Engineer: The target is an Actinomycetota peptide-methionine (R)-S-oxide reductase, possibly just one domain: MNTTTSGVYRCRACNADLFRSDAKFDSHCGWPSFYQPSDRDNVILREDRGLGTIRTEVLCGTCGSHLGHVFDDAPQTPTGDRYCINSVSLMLDGQD

The starting binder is a nanobody, numbered sequentially rather than by an antibody scheme: EVQLVESGGGLVQPGGSLRLSCAASGRTDSIVAVGWFRQAPGQEREFVALIDFLRGTTDYSDSAKGRFTISRDNAKNTVYLQMNSLKPEDTGVYFCAAESYTYGREIYWGQGTQVTVSS

Computed backbone of the complex, before any changes:
Amino acid sequence: MNTTTSGVYRCRACNADLFRSDAKFDSHCGWPSFYQPSDRDNVILREDRGLGTIRTEVLCGTCGSHLGHVFDDAPQTPTGDRYCINSVSLMLDGQD
Amino acid sequence: EVQLVESGGGLVQPGGSLRLSCAASGRTDSIVAVGWFRQAPGQEREFVALIDFLRGTTDYSDSAKGRFTISRDNAKNTVYLQMNSLKPEDTGVYFCAAESYTYGREIYWGQGTQVTVSS
């Protein structure tokens, strides 16, 4: 899988299929961003309370590993959603 | 994993200004938000300001709005609190806190820096 082809982003902990490269976009937040998972059932969403803010945490639906957060602040995308995912949680298929 | 060191506190007259710094080290790439909190003697620690790296937003307590500005220097892994128009009621120990995600949510606190606003 090269920079010129679609790829599958997998959970680094359990290799589950999580996101596709064609849903990836530049949100300028410093973390990889996607407007949807490969399948909504591939992730679990739960309320997360941090330093005085509430966020929706995204977990791997297979192993429960923390992946990142989702926001509804990307109206320019097909879903309006921004899955802001920690790059250390992902592995791109075919990438060494 | 994350260490935070505050600096920039001191004694200042009412109406004066200070800039606090929160320098982060360790696994700084996992930090998603940094906040400033303060505590006067005999009082509970209270929220002052937050910068959310994931949303790119800032939030302030009512007492800080219009006077304080939180900002980030990405290159230096440092978050600042610019405090203008200081008042005696701003006196206290100011702590920075970082919310981090590697294997789960962790909150890291600095040791604090004293701010005293007095004539």

How does it sit?

Analyst: All structures and outcomes here come from prediction, and real binding may differ. The binder's F37, L50, A97 and I107 gather around the target's loop residue L51. In CDR2, D52 forms a salt bridge with target R55, while L54 rests against target W31, H69 and F71. In CDR3, E99 also pairs with target R55, and Y101 and R105 both reach target D48.

Engineer: Is D29P+S30R predicted to make it a weaker binder?

Analyst: Not weaker, just equivalent, so the start remains the working design. In CDR1, P29 gives up a faint touch on target W31, while R30 gains contact with target W31 and N86, to no evident benefit.

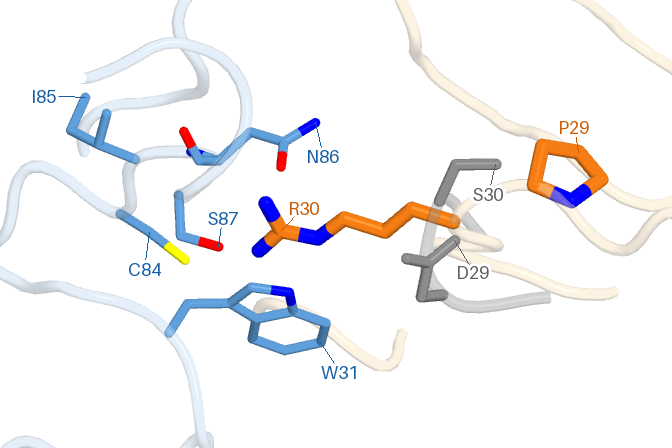
S30R and D29P near target W31 and N86, with old side chains gray, new ones orange and target residues blue. In every panel, a dashed line is a polar contact in that particular model; the text counts only contacts that most of the models share.

Engineer: Suppose someone swapped in L54I+Y101D+I107Y. Would that be an upgrade?

Analyst: No, a large predicted downgrade, with no reliable placement on the target. Y101 had hydrogen-bonded to target D48 and lain against H66 and H69. Aspartate removes that ring and could repel D48, though either accompanying mutation may contribute.

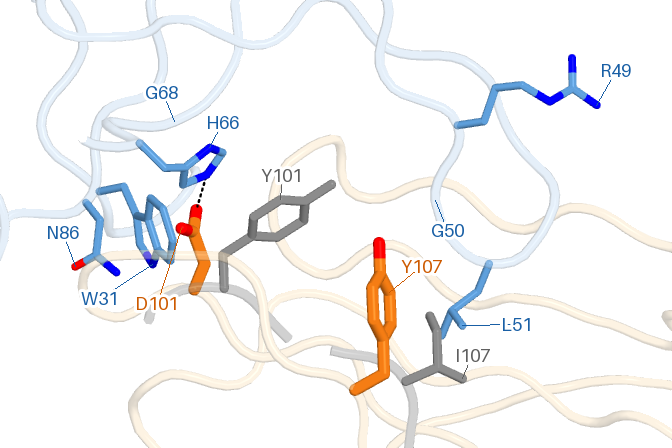
Y101D and I107Y with target W31, L51 and H66.

Engineer: Is F53W+R105T neutral for binding?

Analyst: No, it is predicted to be detrimental, and the binding mode becomes uncertain. Threonine cannot reproduce R105's salt bridge to target D48. F53 had no stable target contact, but the bulkier tryptophan might disturb CDR2.

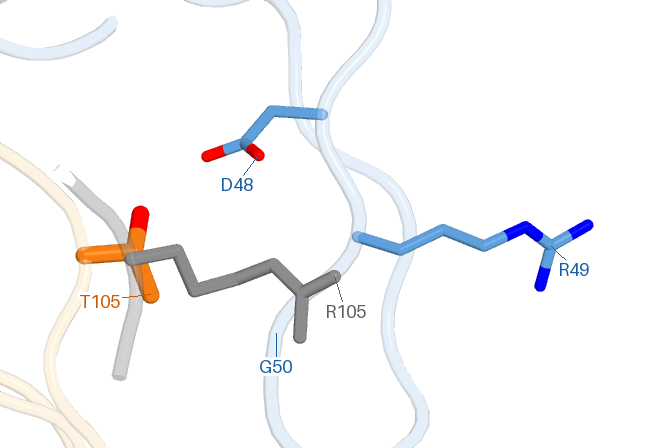
R105T beside target D48, R49 and G50.

Engineer: Compare Y101M+I107G with the working design: which should bind more tightly?

Analyst: The working design, by a wide predicted margin. The mutant has no dependable pose. Losing both the ring beside the target's histidines and the side chain against target L51 plausibly weakens two patches at once.

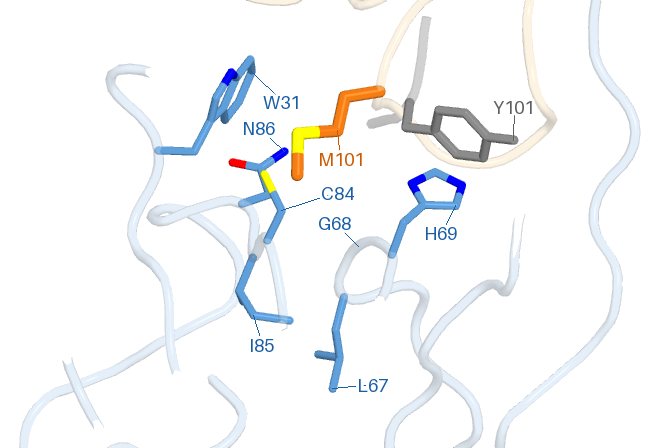
Y101M near target W31, H69 and N86.

Engineer: For D29N+I107V, which way does binding move?

Analyst: No real change is predicted. N29 still grazes target W31, and the smaller, still hydrophobic V107 keeps contact with target L51. Binder R105 loses its bonds to target D48 and R49, apparently at little cost.

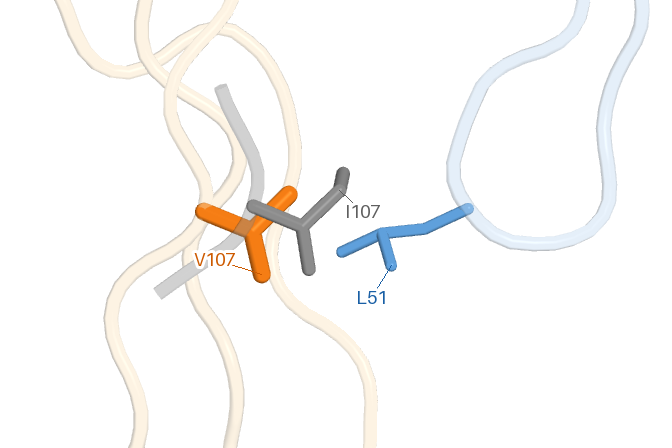
I107V beside target L51.

Engineer: Is binding lost with L50T+R105Q?

Analyst: No, the prediction preserves it. T50 only brushes target L51, where leucine lay against L51 and T53. Q105 keeps the hydrogen bond to target R49's backbone without the D48 salt bridge, again suggesting that bridge is dispensable.

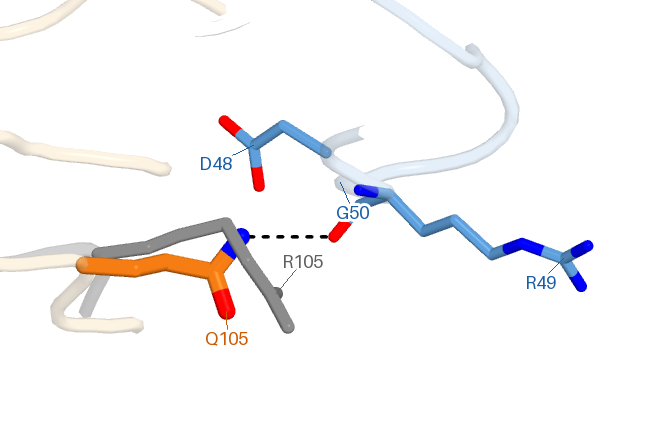
R105Q with target D48, R49 and G50.

Engineer: Might R55E+A98V weaken binding?

Analyst: It is predicted to be equivalent. Binder E55 stays against target F71 but loses the hydrogen bond to target I54's backbone. Removing a positive charge beside the target's own R55 may compensate. V98, like alanine, scarcely reaches target L51.

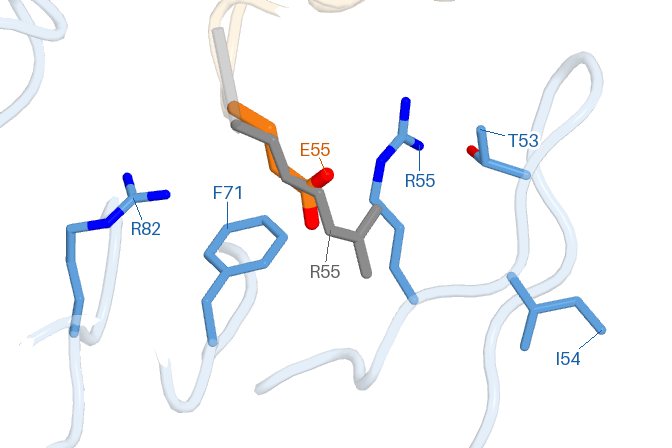
R55E near target I54, R55 and F71.

Engineer: Would swapping in D29F+E99L be an upgrade?

Analyst: No, a steep predicted downgrade, without a trustworthy pose. E99 lay against target G50 and L51 and paired with target R55, a salt bridge leucine cannot make. Position 29 has tolerated other substitutions, so I suspect E99L, without excluding the phenylalanine.

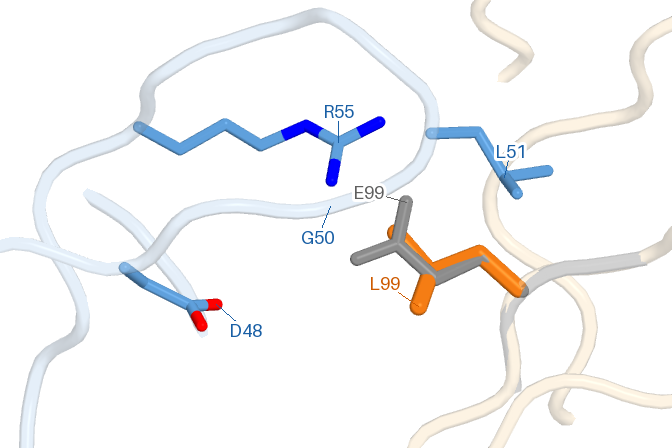
E99L, overlaid on the earlier pose, with target D48, L51 and R55.

Engineer: Is V32I+Y101W a neutral change?

Analyst: No, it is predicted to be beneficial, and becomes the working design. V32 only skimmed target R55, whereas I32 sits against both R55 and W31. W101 loses tyrosine's hydrogen bond to target D48 but keeps H66 and H69, adds E57 and makes a backbone hydrogen bond to N86. Both larger side chains may fill the interface better.

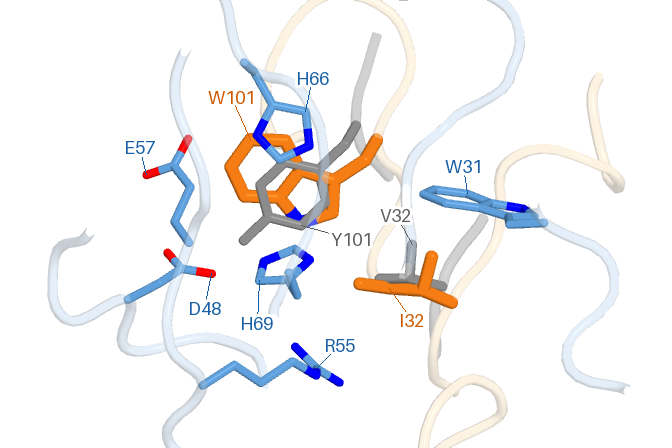
Y101W and V32I with target W31, R55, E57, H66 and H69.

Engineer: Which should bind more tightly, I32N+A98N or the working design?

Analyst: The working design is predicted to. N32 retains target W31 but loses R55, while N98 remains marginal to target L51. Binder E99 also loses a hydrogen bond to L51's backbone. Polar asparagine may fit poorly where isoleucine lay.

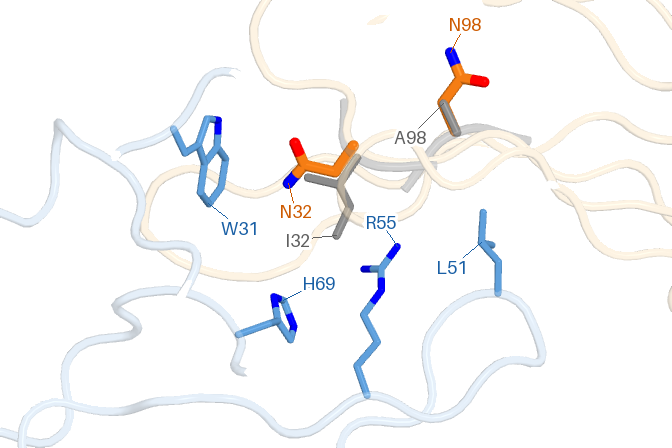
I32N and A98N near target W31, L51 and R55.

Engineer: In which direction does R55H+E99G take binding?

Analyst: Sharply downward in the prediction, with no settled pose. Binder R55 had hydrogen-bonded to target T53 and I54, and glycine removes E99's salt bridge and side-chain packing. Since position 55 accepted glutamate earlier, E99G is the likelier cause.

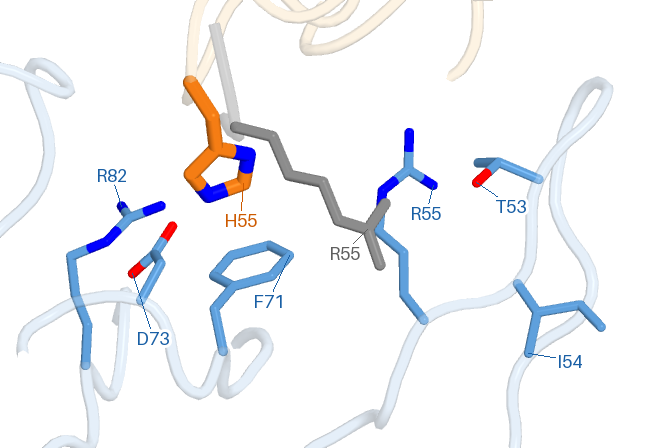
R55H, overlaid on the earlier pose, with target T53, I54 and F71.

Engineer: Is binding lost with L50S+D52E+R55Y?

Analyst: Yes, predicted binding declines. S50 gains a hydrogen bond to target L51's backbone as E99 loses one, and it leaves target T53. E52 touches target R55 without the salt bridge, perhaps being too long. Y55 lies against target F71 and D73 but drops arginine's hydrogen bonds.

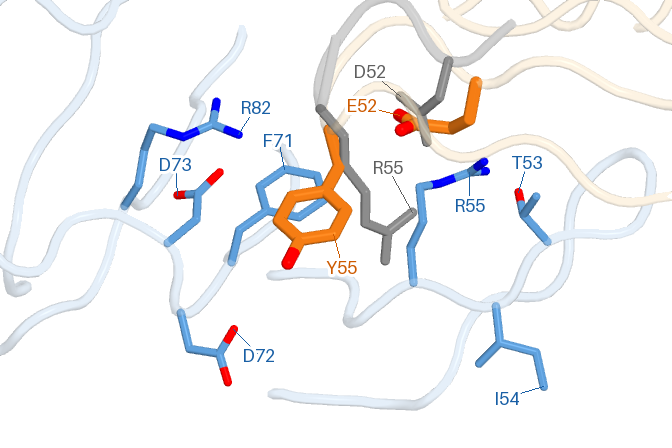
R55Y and D52E near target R55, F71 and D73.

Engineer: Does L50N+D52L+D59T make a weaker binder?

Analyst: Yes, far weaker by prediction, and its placement is unreliable. L52 cannot pair with target R55, and N50 replaces a hydrophobic neighbour of target L51 with a polar one. D59 had only grazed target G52.

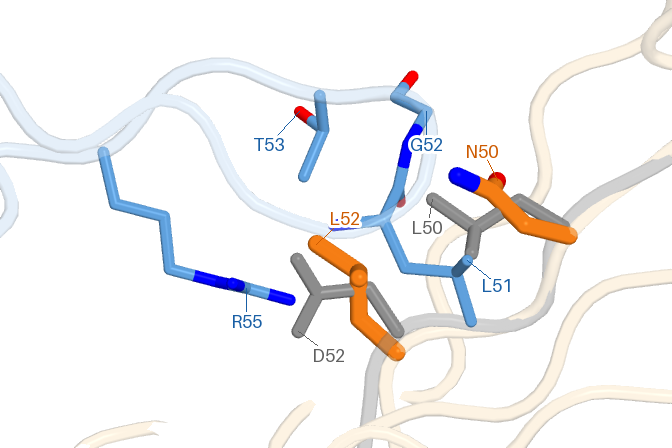
L50N and D52L, overlaid on the earlier pose, with target L51, T53 and R55.

Engineer: Suppose we take D52E+L54A. An upgrade?

Analyst: No, a major predicted downgrade, with no credible pose. Alanine probably leaves a gap where L54 met target F71, and D52E has already coincided with a lost salt bridge to target R55.

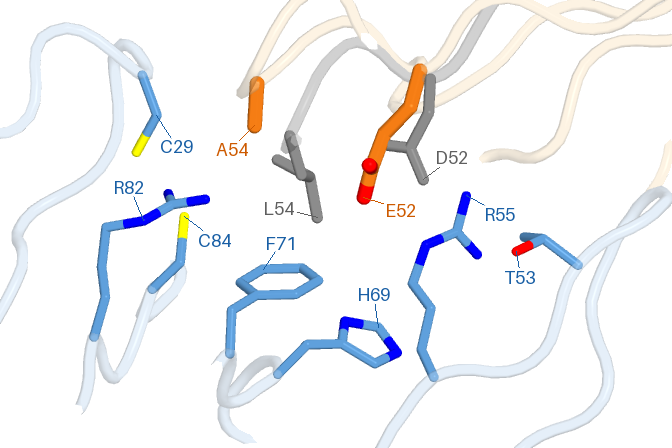
L54A and D52E, overlaid on the earlier pose, with target R55, H69 and F71.

Engineer: Is I32G+L50V neutral?

Analyst: No, the prediction is unfavourable. G32 makes a backbone hydrogen bond to target R55 but gives up isoleucine's packing against W31 and R55. V50 keeps target L51 and T53, yet binder R55 and E99 lose their hydrogen bonds to T53 and L51, respectively. The missing bulk at 32 may matter.

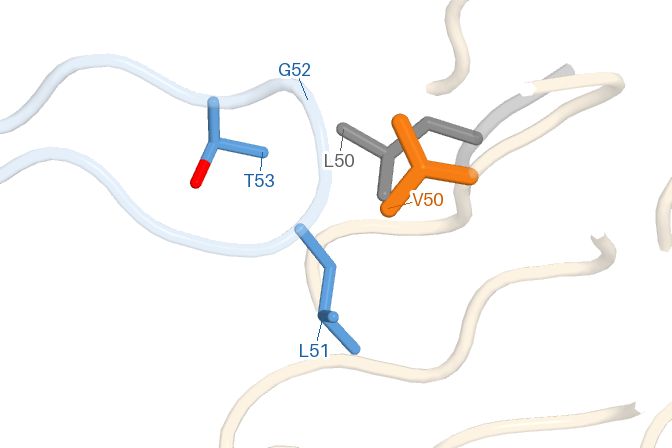
L50V with target L51, G52 and T53.

Engineer: Between T102V+R105K and the working design, which binds more tightly?

Analyst: The mutant is predicted to, so it becomes the working design. K105 keeps arginine's bonds to target D48 and R49 but leaves G50. V102 adds faint touches on target H66 and S89 to those on N86 and V88. These small differences don't clearly explain the gain.

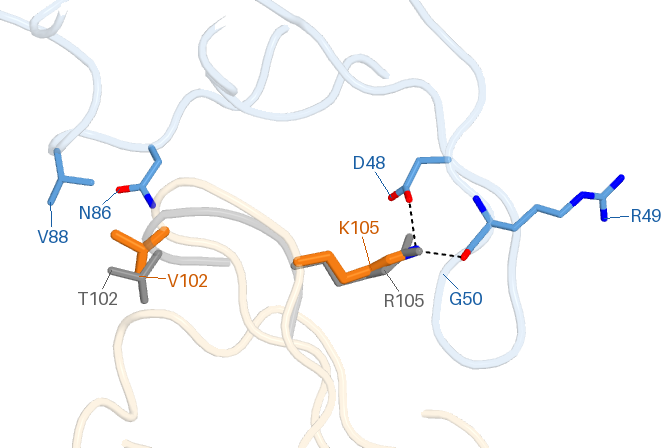
R105K and T102V near target D48, R49, N86 and V88.

Engineer: Which way does binding go with V34A+L50F+L54R?

Analyst: Steeply downward, as modelled. Position 34 still skims target L51, and F50 keeps L51 and T53. R54 adds hydrogen bonds to target H66, H69 and N86, but binder I32 loses target R55, and W101 loses its bond to N86. Arginine may crowd its neighbours and bury a charge, though its effect isn't isolated.

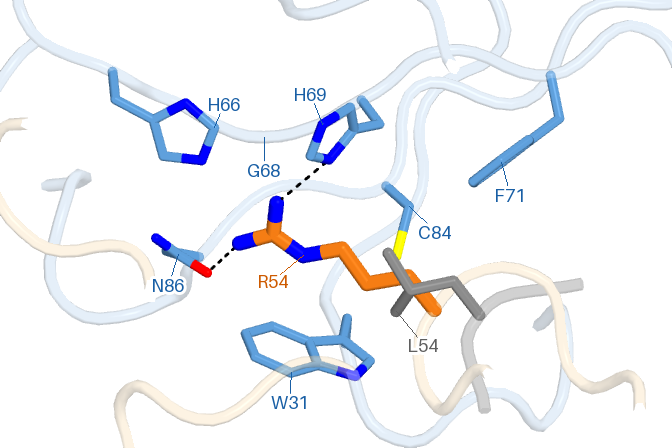
L54R among target W31, H66, H69, F71 and N86.

Engineer: Is binding lost with V34I+L54I+G104T?

Analyst: No, a gain is predicted, and this becomes the working design. Binder I54 trades target W31 for C29 and C84, keeping H69, F71 and the backbone hydrogen bond to R82. Its branched shape may suit this hydrophobic patch, so its earlier poor showing probably reflected its companion mutations. Still, I34, marginal to target L51, and T104, with no stable contact, could help indirectly. Binder W101 loses a contact with target D48.

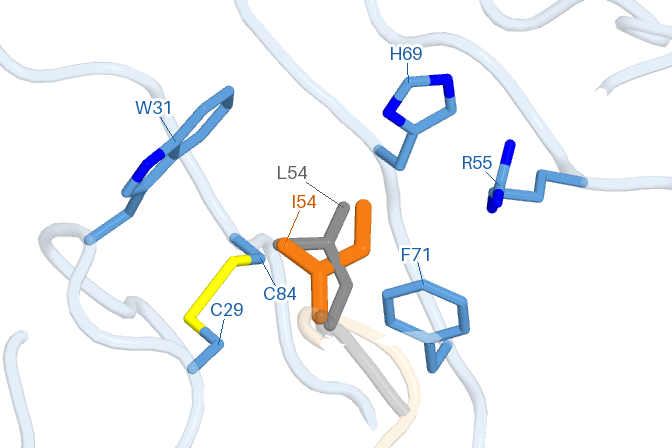
L54I with target C29, W31, H69, F71 and C84.

Engineer: Would L50H+V102I weaken binding?

Analyst: Yes, it is predicted to be weaker. H50 keeps target L51 and T53, adds a hydrogen bond to L51's backbone and touches G52, which binder F47 loses. I102 stays peripheral, and W101 regains target D48. The contacts don't readily explain the decline.

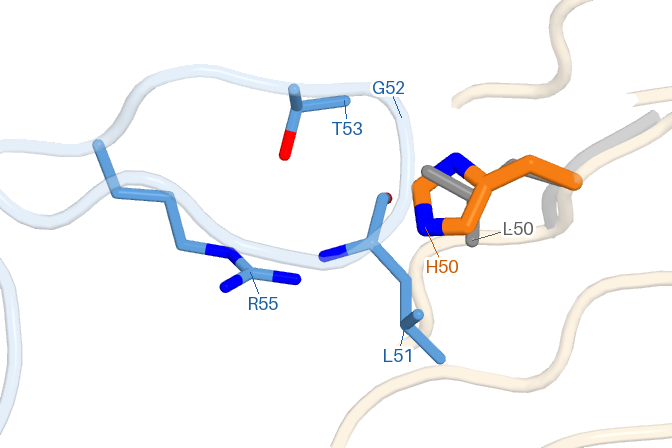
L50H beside target L51, G52 and T53.

Engineer: Which design comes out best overall?

Analyst: The one carrying V32I+V34I+L54I+Y101W+T102V+G104T+R105K. It is predicted to bind far better than the start, with a confidently modelled interface.

Its sequence is: EVQLVESGGGLVQPGGSLRLSCAASGRTDSIIAIGWFRQAPGQEREFVALIDFIRGTTDYSDSAKGRFTISRDNAKNTVYLQMNSLKPEDTGVYFCAAESWVYTKEIYWGQGTQVTVSS

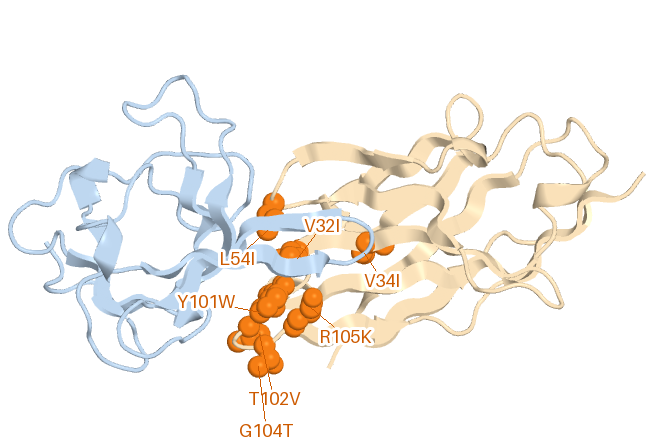
The final complex, with the target pale blue, the binder pale orange and side chains that differ from the start as orange spheres.

Engineer: So what does this target want from a binder?

Analyst: The predictions favour a largely hydrophobic cradle for target L51, made by binder F37, L50, A97 and I107. Valine is tolerated at 107 and threonine at 50, but no mutant replacing L50 comes out ahead. They also favour keeping the acidic D52 and E99 to pair with target R55.

Around the target's rings, the preferred side chains are isoleucine at 32 against W31, isoleucine at 54 against H69, F71 and the nearby cysteines, and tryptophan at 101 against H66 and H69. Lysine at 105 suits target D48, although that salt bridge appears optional, and positions 29 and 30 look fairly permissive.

They argue against removing or lengthening the acid at 52, removing the one at 99, losing the ring at 101, putting glycine or asparagine at 32, alanine or arginine at 54, and glycine or tyrosine at 107. Because mutations come in combinations, each preference is an inference. Extra hydrogen bonds alone are a poor guide, since several mutants add them and are still predicted to bind less well.